The target is a DUF721 domain-containing protein from Gammaproteobacteria: MPSPKPKNIDNLSVNAEGSLKYIFDNLSKIRQLDHIVKEKLHTNLGQHCRVINFRDNIIVIAAESSSWATRLKFESSELLSNLRSDGFPSLVSIKIVVSETSNNSKT

The starting binder is a 65-residue minibinder: SKEEEILYLRFKDDLEYIYDNFSIEQMEEEVRLAEKEMNGPMGYEAKVFKKALEKKIAEKKAAQQ

Predicted complex (target, then binder):
Amino acid sequence: MPSPKPKNIDNLSVNAEGSLKYIFDNLSKIRQLDHIVKEKLHTNLGQHCRVINFRDNIIVIAAESSSWATRLKFESSELLSNLRSDGFPSLVSIKIVVSETSNNSKT
Amino acid sequence: SKEEEILYLRFKDDLEYIYDNFSIEQMEEEVRLAEKEMNGPMGYEAKVFKKALEKKIAEKKAAQQ
């Protein structure tokens, strides 16, 4: 029976071992999803996009620039359909964010 | 680094939850468990998580002054 305890709290409140296991299990799921997404995108596009979150059946993909985000948006409807067909039938949407990572010029 | 920044983004919600809901002692136990996981297949990831959690612990201790 679901209880109010887990509604706002993932498995993190169970205990220290359960919390860490939950966190790394989720990281593994995000990486698996990232791999699948990269297989379905054109290689050049996939190299500039990373799955950073998967929650409430919403995939959040960070693109390295607004240009890459625009290209991802063009492919996003097909990507969503392909993912729904390939193990994620309850996916609601793909959210695209721009996350410009540090350049090699940082010091 | 770029890898470290991506891992932080992936851990961000979990780190915020821990900061808000764990005691400092529970957070320190998570650090010890993460340190042990550094010997496992996600060793680099555990190192990044441990580093970020240690920063959160220091931040929480300062906020309780």

The site centres on a hydrophobic helical surface of the target (L12, A16, L20, I23, F24, L27 and I30), bordered by R31 and by a strand carrying R50, I52 and N53. All structures and binding effects here are computed, not measured. Each round makes replacements in the reference, the best binder so far.

## Round 1: E5K and I18G

In binder helix 1, E5 hydrogen-bonds to target S102, and I18 grazes target I23. Swapped into the reference, E5K and I18G greatly impair predicted binding. Neither new residue holds a steady contact, and the binder shifts. Glycine may destabilize the helix, but the two effects are not separated.

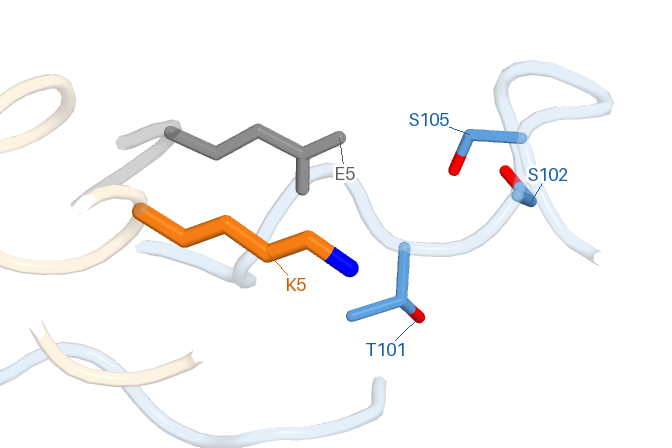
E5K near target T101, S102 and S105, with the old side chain gray, the new one orange and target residues blue. Only one of the repeated predictions is pictured each time, with dashes for its possible hydrogen bonds; the description keeps to bonds found in a majority of the models.

## Round 2: E45P

E45, in binder helix 3, touches target L27 and forms a salt bridge with R31. E45P yields a much looser binder in the model. Proline keeps only the L27 contact, and the pose shifts. Both the lost charge pair and helix distortion may contribute.

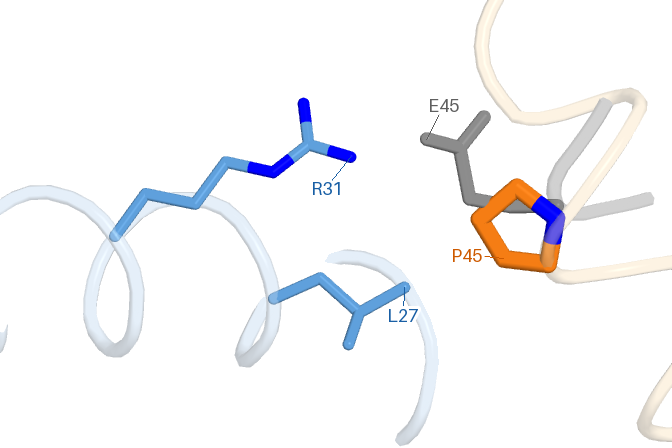
E45P beside target L27 and R31.

## Round 3: R10Y

R10, in binder helix 1, lies against target L27, I30 and I52, pairs with D34 and hydrogen-bonds to the V51 backbone. Checked computationally, R10Y looks like a large downgrade. Tyrosine keeps the hydrophobic contacts and reaches target I23 and N53, but loses D34 and V51. Its rigid ring may fit poorly.

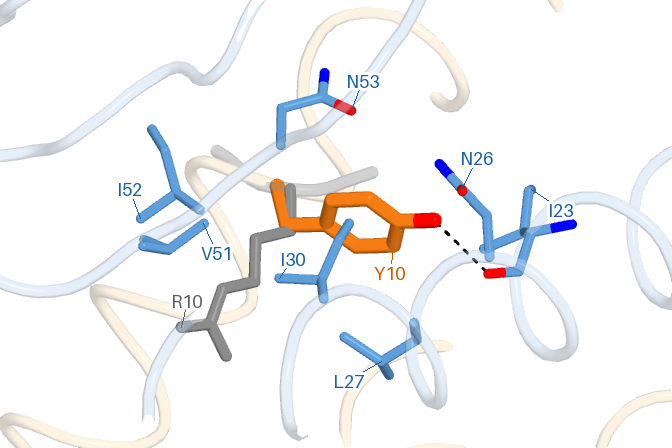
R10Y among target I23, L27, I30, I52 and N53.

## Round 4: E30I

E30, in binder helix 2, rests on target A16. E30I produces a predicted gain in binding and is carried forward. Isoleucine still meets A16, and binder A34 now reaches target L20. A nonpolar side chain probably suits this patch better than a carboxylate.

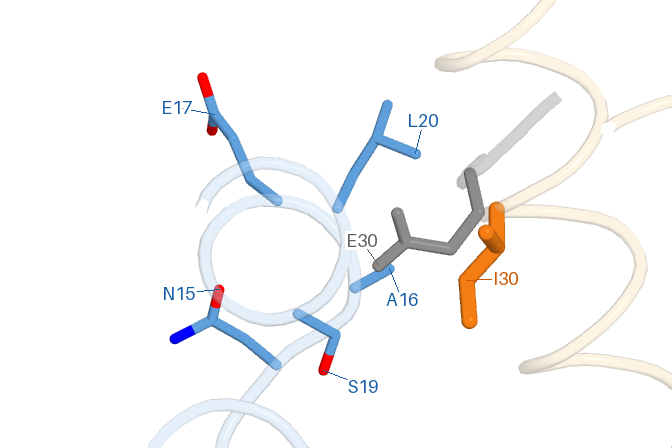
E30I near target A16 and L20.

## Round 5: M42H

M42, in a binder loop, covers target F24 and L27. Swapping in M42H sharply impairs predicted binding, and the binder cannot be placed reliably. Histidine is probably too polar and rigid to stand in for methionine.

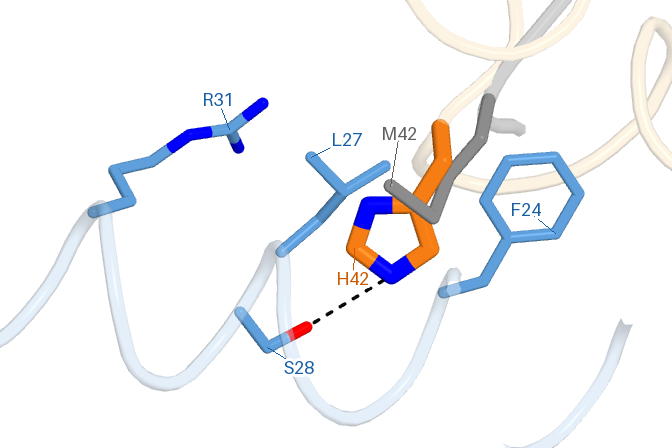
M42H beside target F24, L27 and S28.

## Round 6: I30P

Binder I30 contacts target A16. Applied to the reference, I30P is predicted to yield a looser binder. Proline only brushes target L20, while binder A34 loses L20 and binder Y17 loses target L12. Lacking a backbone amide hydrogen, proline may disturb helix 2.

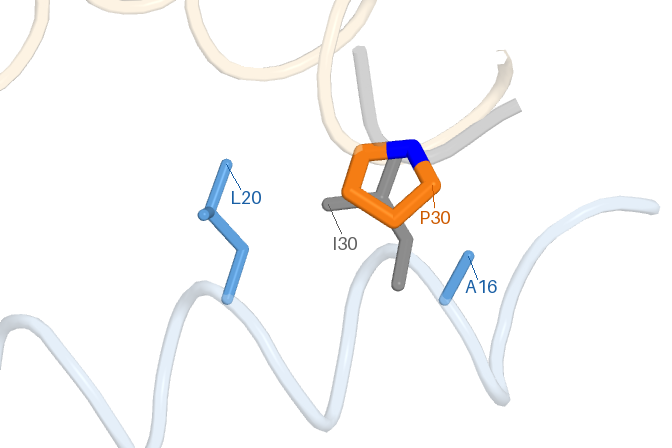
I30P near target A16 and L20.

## Round 7: L9W

L9, in binder helix 1, sits against target I52. In the calculation, L9W looks like a severe downgrade. No dependable bound arrangement emerges, perhaps because the indole ring needs more room than the strand allows.

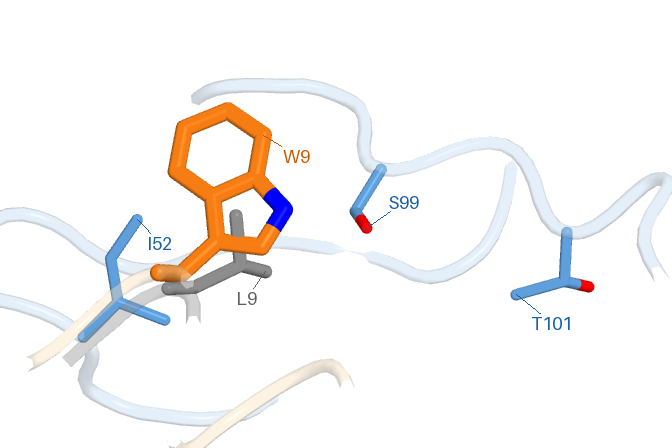
L9W beside target I52, S99 and T101.

## Round 8: I6Y and D13Y

In binder helix 1, I6 leans on target R50 and D13 hydrogen-bonds to target N53. Introduced together, I6Y and D13Y produce a large loss in predicted binding. The binder's position becomes uncertain. Either ring might crowd the strand, so neither can be singled out.

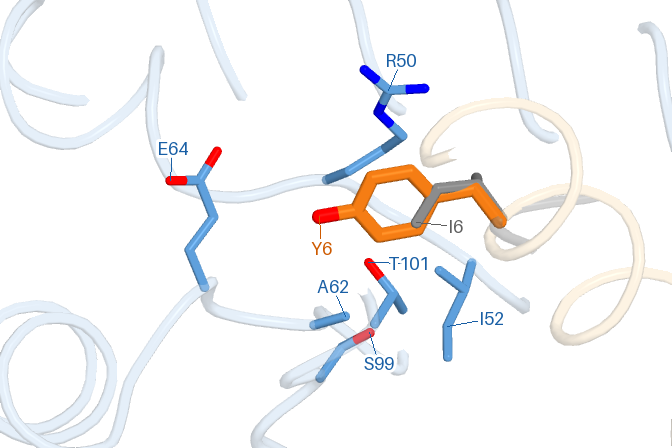
I6Y near target R50, I52 and E64.

## Round 9: E5R

Binder E5 hydrogen-bonds to the backbone of target S102. Swapped into the reference, E5R leaves predicted binding about the same and is not retained. Arginine merely skims target E100 and T101. The hydrogen bond thus seems dispensable, which casts suspicion on I18G in round 1.

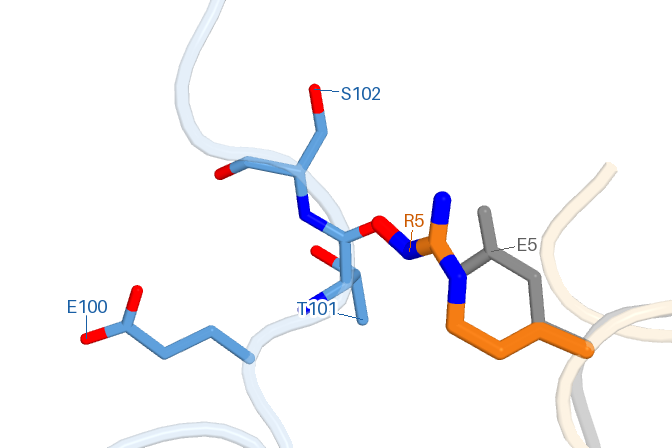
E5R beside target E100, T101 and S102.

## Round 10: L7F

L7, in binder helix 1, touches target L27. L7F is expected to yield a far looser binder. The complex has no well-defined geometry, so crowding by the broader ring is only a possible explanation.

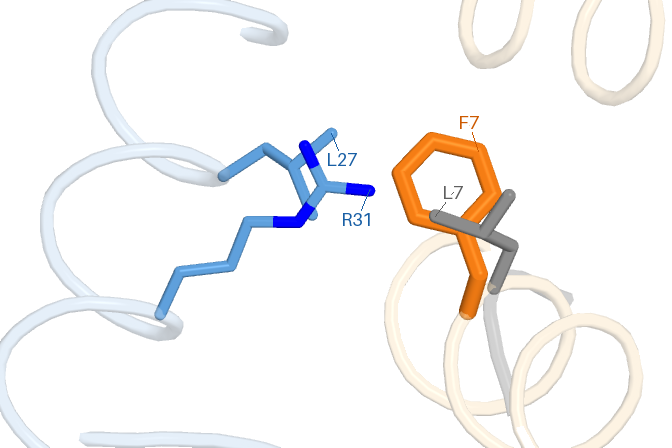
L7F, laid onto the earlier design's pose, near target L27 and R31.

## Round 11: R10M

Binder R10 contacts target L27, I30, I52, D34 and V51, but lies near the like charges of R31 and R50. Checked computationally, R10M looks like a downgrade. Methionine retains only L27 and I52, although binder E3 gains a salt bridge to target R31. Relief from repulsion apparently does not repay the lost contacts.

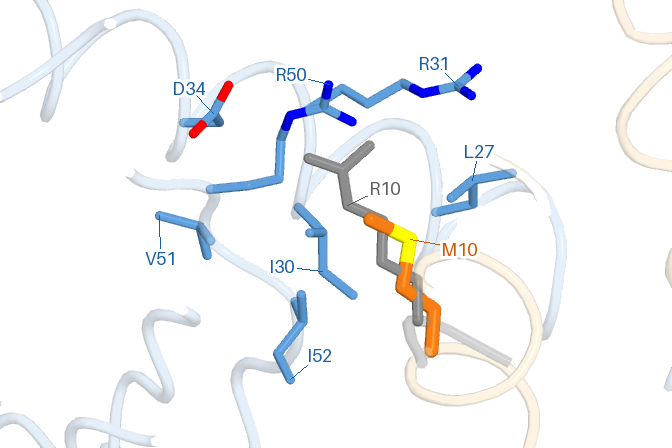
R10M among target L27, I30, D34 and I52.

## Round 12: F49Y

F49, in binder helix 3, nestles among target L20, I23 and F24. F49Y produces a steep loss in modelled binding and leaves no credible placement. The likely cost is burying a hydroxyl among side chains that offer it no good hydrogen-bond partner.

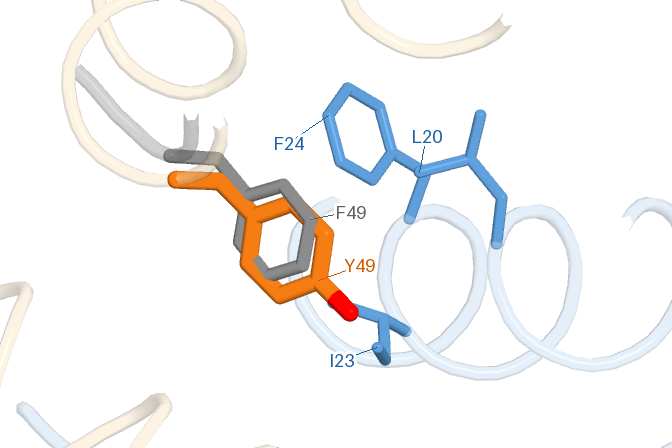
F49Y beside target L20, I23 and F24.

## Round 13: E3Y

E3, early in binder helix 1, forms a salt bridge with target R50. Swapping in E3Y severely impairs predicted binding, and the bound orientation is unresolved. Tyrosine cannot supply the negative charge that this basic edge seems to prefer.

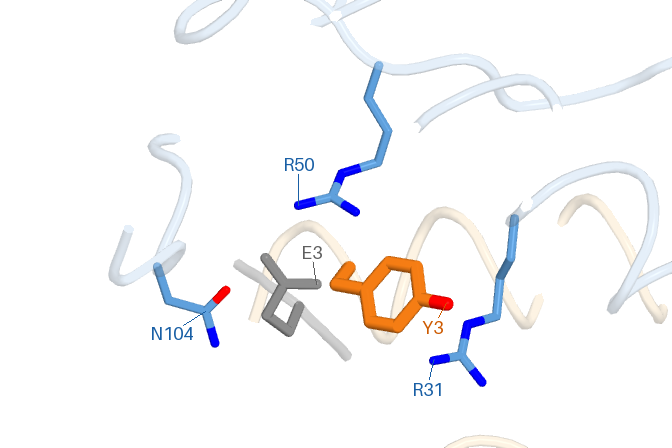
E3Y near target R31, R50 and N104.

## Round 14: D14S

D14, in binder helix 1, lies against target I23. D14S yields a tighter binder in the model and joins the reference. Serine keeps that contact, although binder E3 loses its bridge to target R50. A small neutral group is probably cheaper to bury beside isoleucine than a charged one.

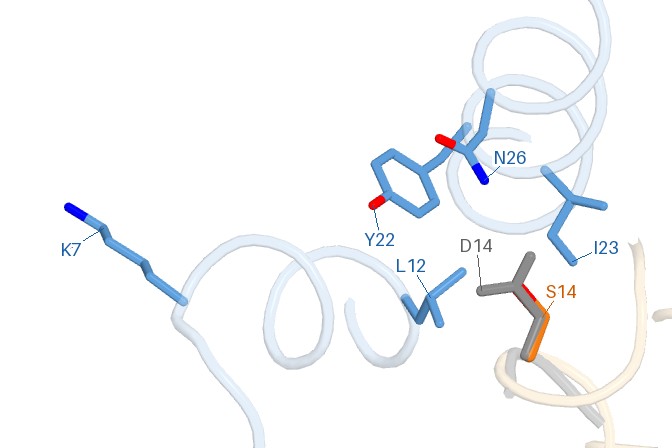
D14S near target Y22, I23 and N26.

## Round 15: E3L

Binder E3 now has no stable target contact. In the calculation, E3L looks like a major downgrade. Leucine grazes target T107, binder E45 loses its packing against target R31, and some packing is gained elsewhere. These contacts do not explain so large a loss, though longer-range charge attraction may matter.

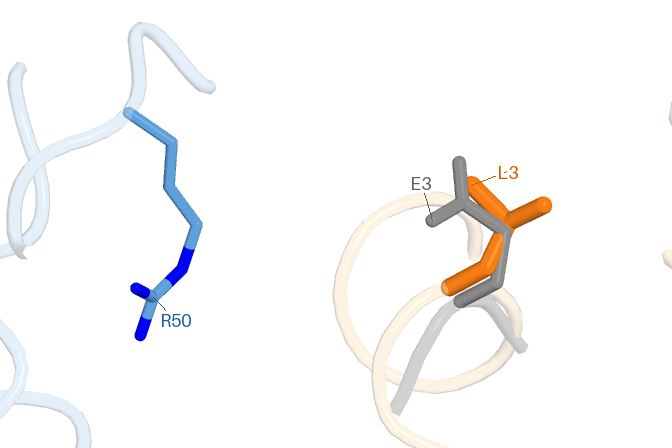
E3L near target R50.

## Round 16: L9F and E45T

Binder L9 meets target I52, while binder E45 touches target L27 and pairs with R31. Introduced together, L9F and E45T produce a heavy predicted loss in binding, with no reliable pose. A ring at position 9 and a missing charge at 45 each echo earlier losses, so either could be responsible.

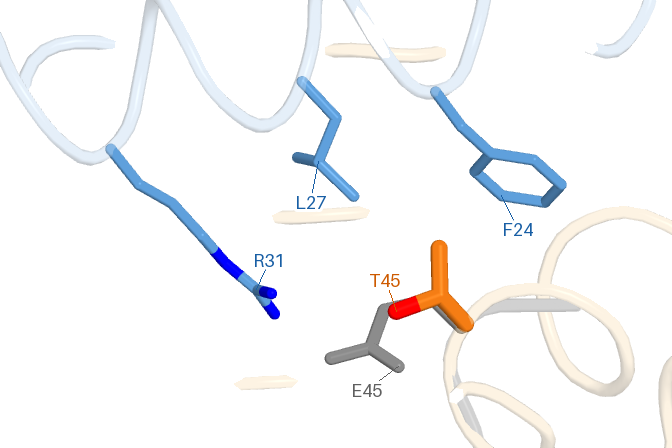
E45T, laid onto the earlier design's pose, near target F24, L27 and R31.

## Round 17: Y17L

Y17, in binder helix 1, rests on target L12. Swapped into the reference, Y17L impairs computed binding. Leucine makes no lasting contact, and binder D13 loses a salt bridge to target R55. The shorter side chain probably cannot span the gap.

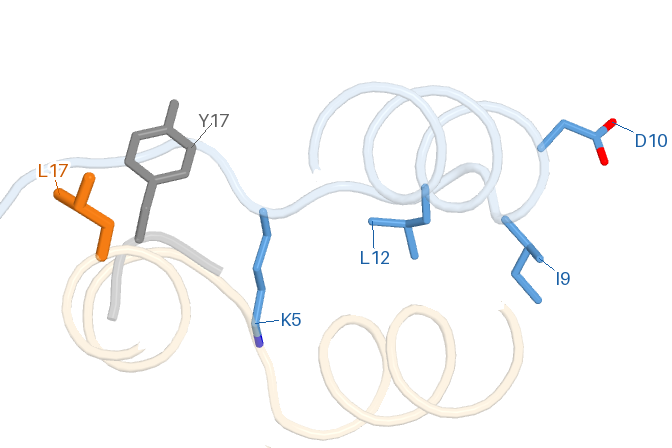
Y17L near target I9 and L12.

## Round 18: F11I

F11, in binder helix 1, spans target I23, F24 and L27. F11I is predicted to yield a looser binder. Isoleucine reaches only L27, and binder L7 and D13 lose their respective contacts with target L27 and N53. The ring's breadth appears useful here.

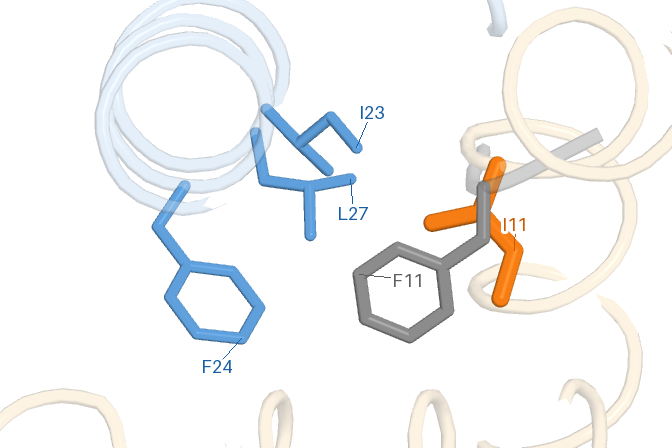
F11I beside target I23, F24 and L27.

## Round 19: R10I and E37M

Binder R10 still contacts target L27, I30, I52, D34 and V51, close to the positive R31. E37, in binder helix 2, touches target F24. Checked computationally, R10I with E37M looks like an upgrade, and both are kept. I10 gives up the polar bonds but holds L27, I30 and I52, M37 covers target L20 and F24, and binder E3 pairs with target R31 and R50. Removing charges from hydrophobic surfaces probably helps, but neither replacement is tested alone.

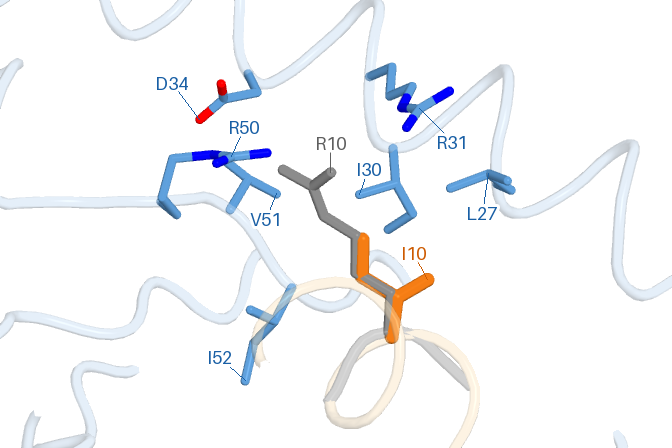
R10I among target L27, I30, R31, D34 and I52.

## The resulting binder

The best design carries R10I, D14S, E30I and E37M. It is predicted to bind far better than the starting binder, through a confidently modelled interface.

Its sequence is: SKEEEILYLIFKDSLEYIYDNFSIEQMEEIVRLAEKMMNGPMGYEAKVFKKALEKKIAEKKAAQQ

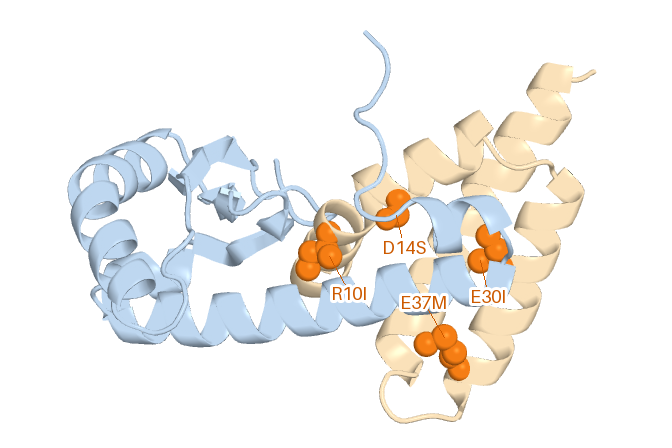
The final complex, with the target pale blue, the binder pale orange and side chains that differ from the start as orange spheres.

The predictions favor an uncharged, mostly hydrophobic binder face against the target's helical surface. Binder F11 and F49 supply nonpolar rings around target I23 and F24, supported by L7, I30 and M42, and by I10 and M37, which are favored as a pair. A small neutral residue suits position 14, the reach of tyrosine suits 17, and aliphatic I6 and L9 meet the target strand. Negative charge is favored at the rim, where binder E3 faces target R31 and R50 and binder E45 pairs with R31.

The predictions argue against aromatic bulk at binder positions 7, 9 and 10, added polarity at 42 and 49, smaller side chains at 11 and 17, loss of the rim glutamates, and proline within the helices.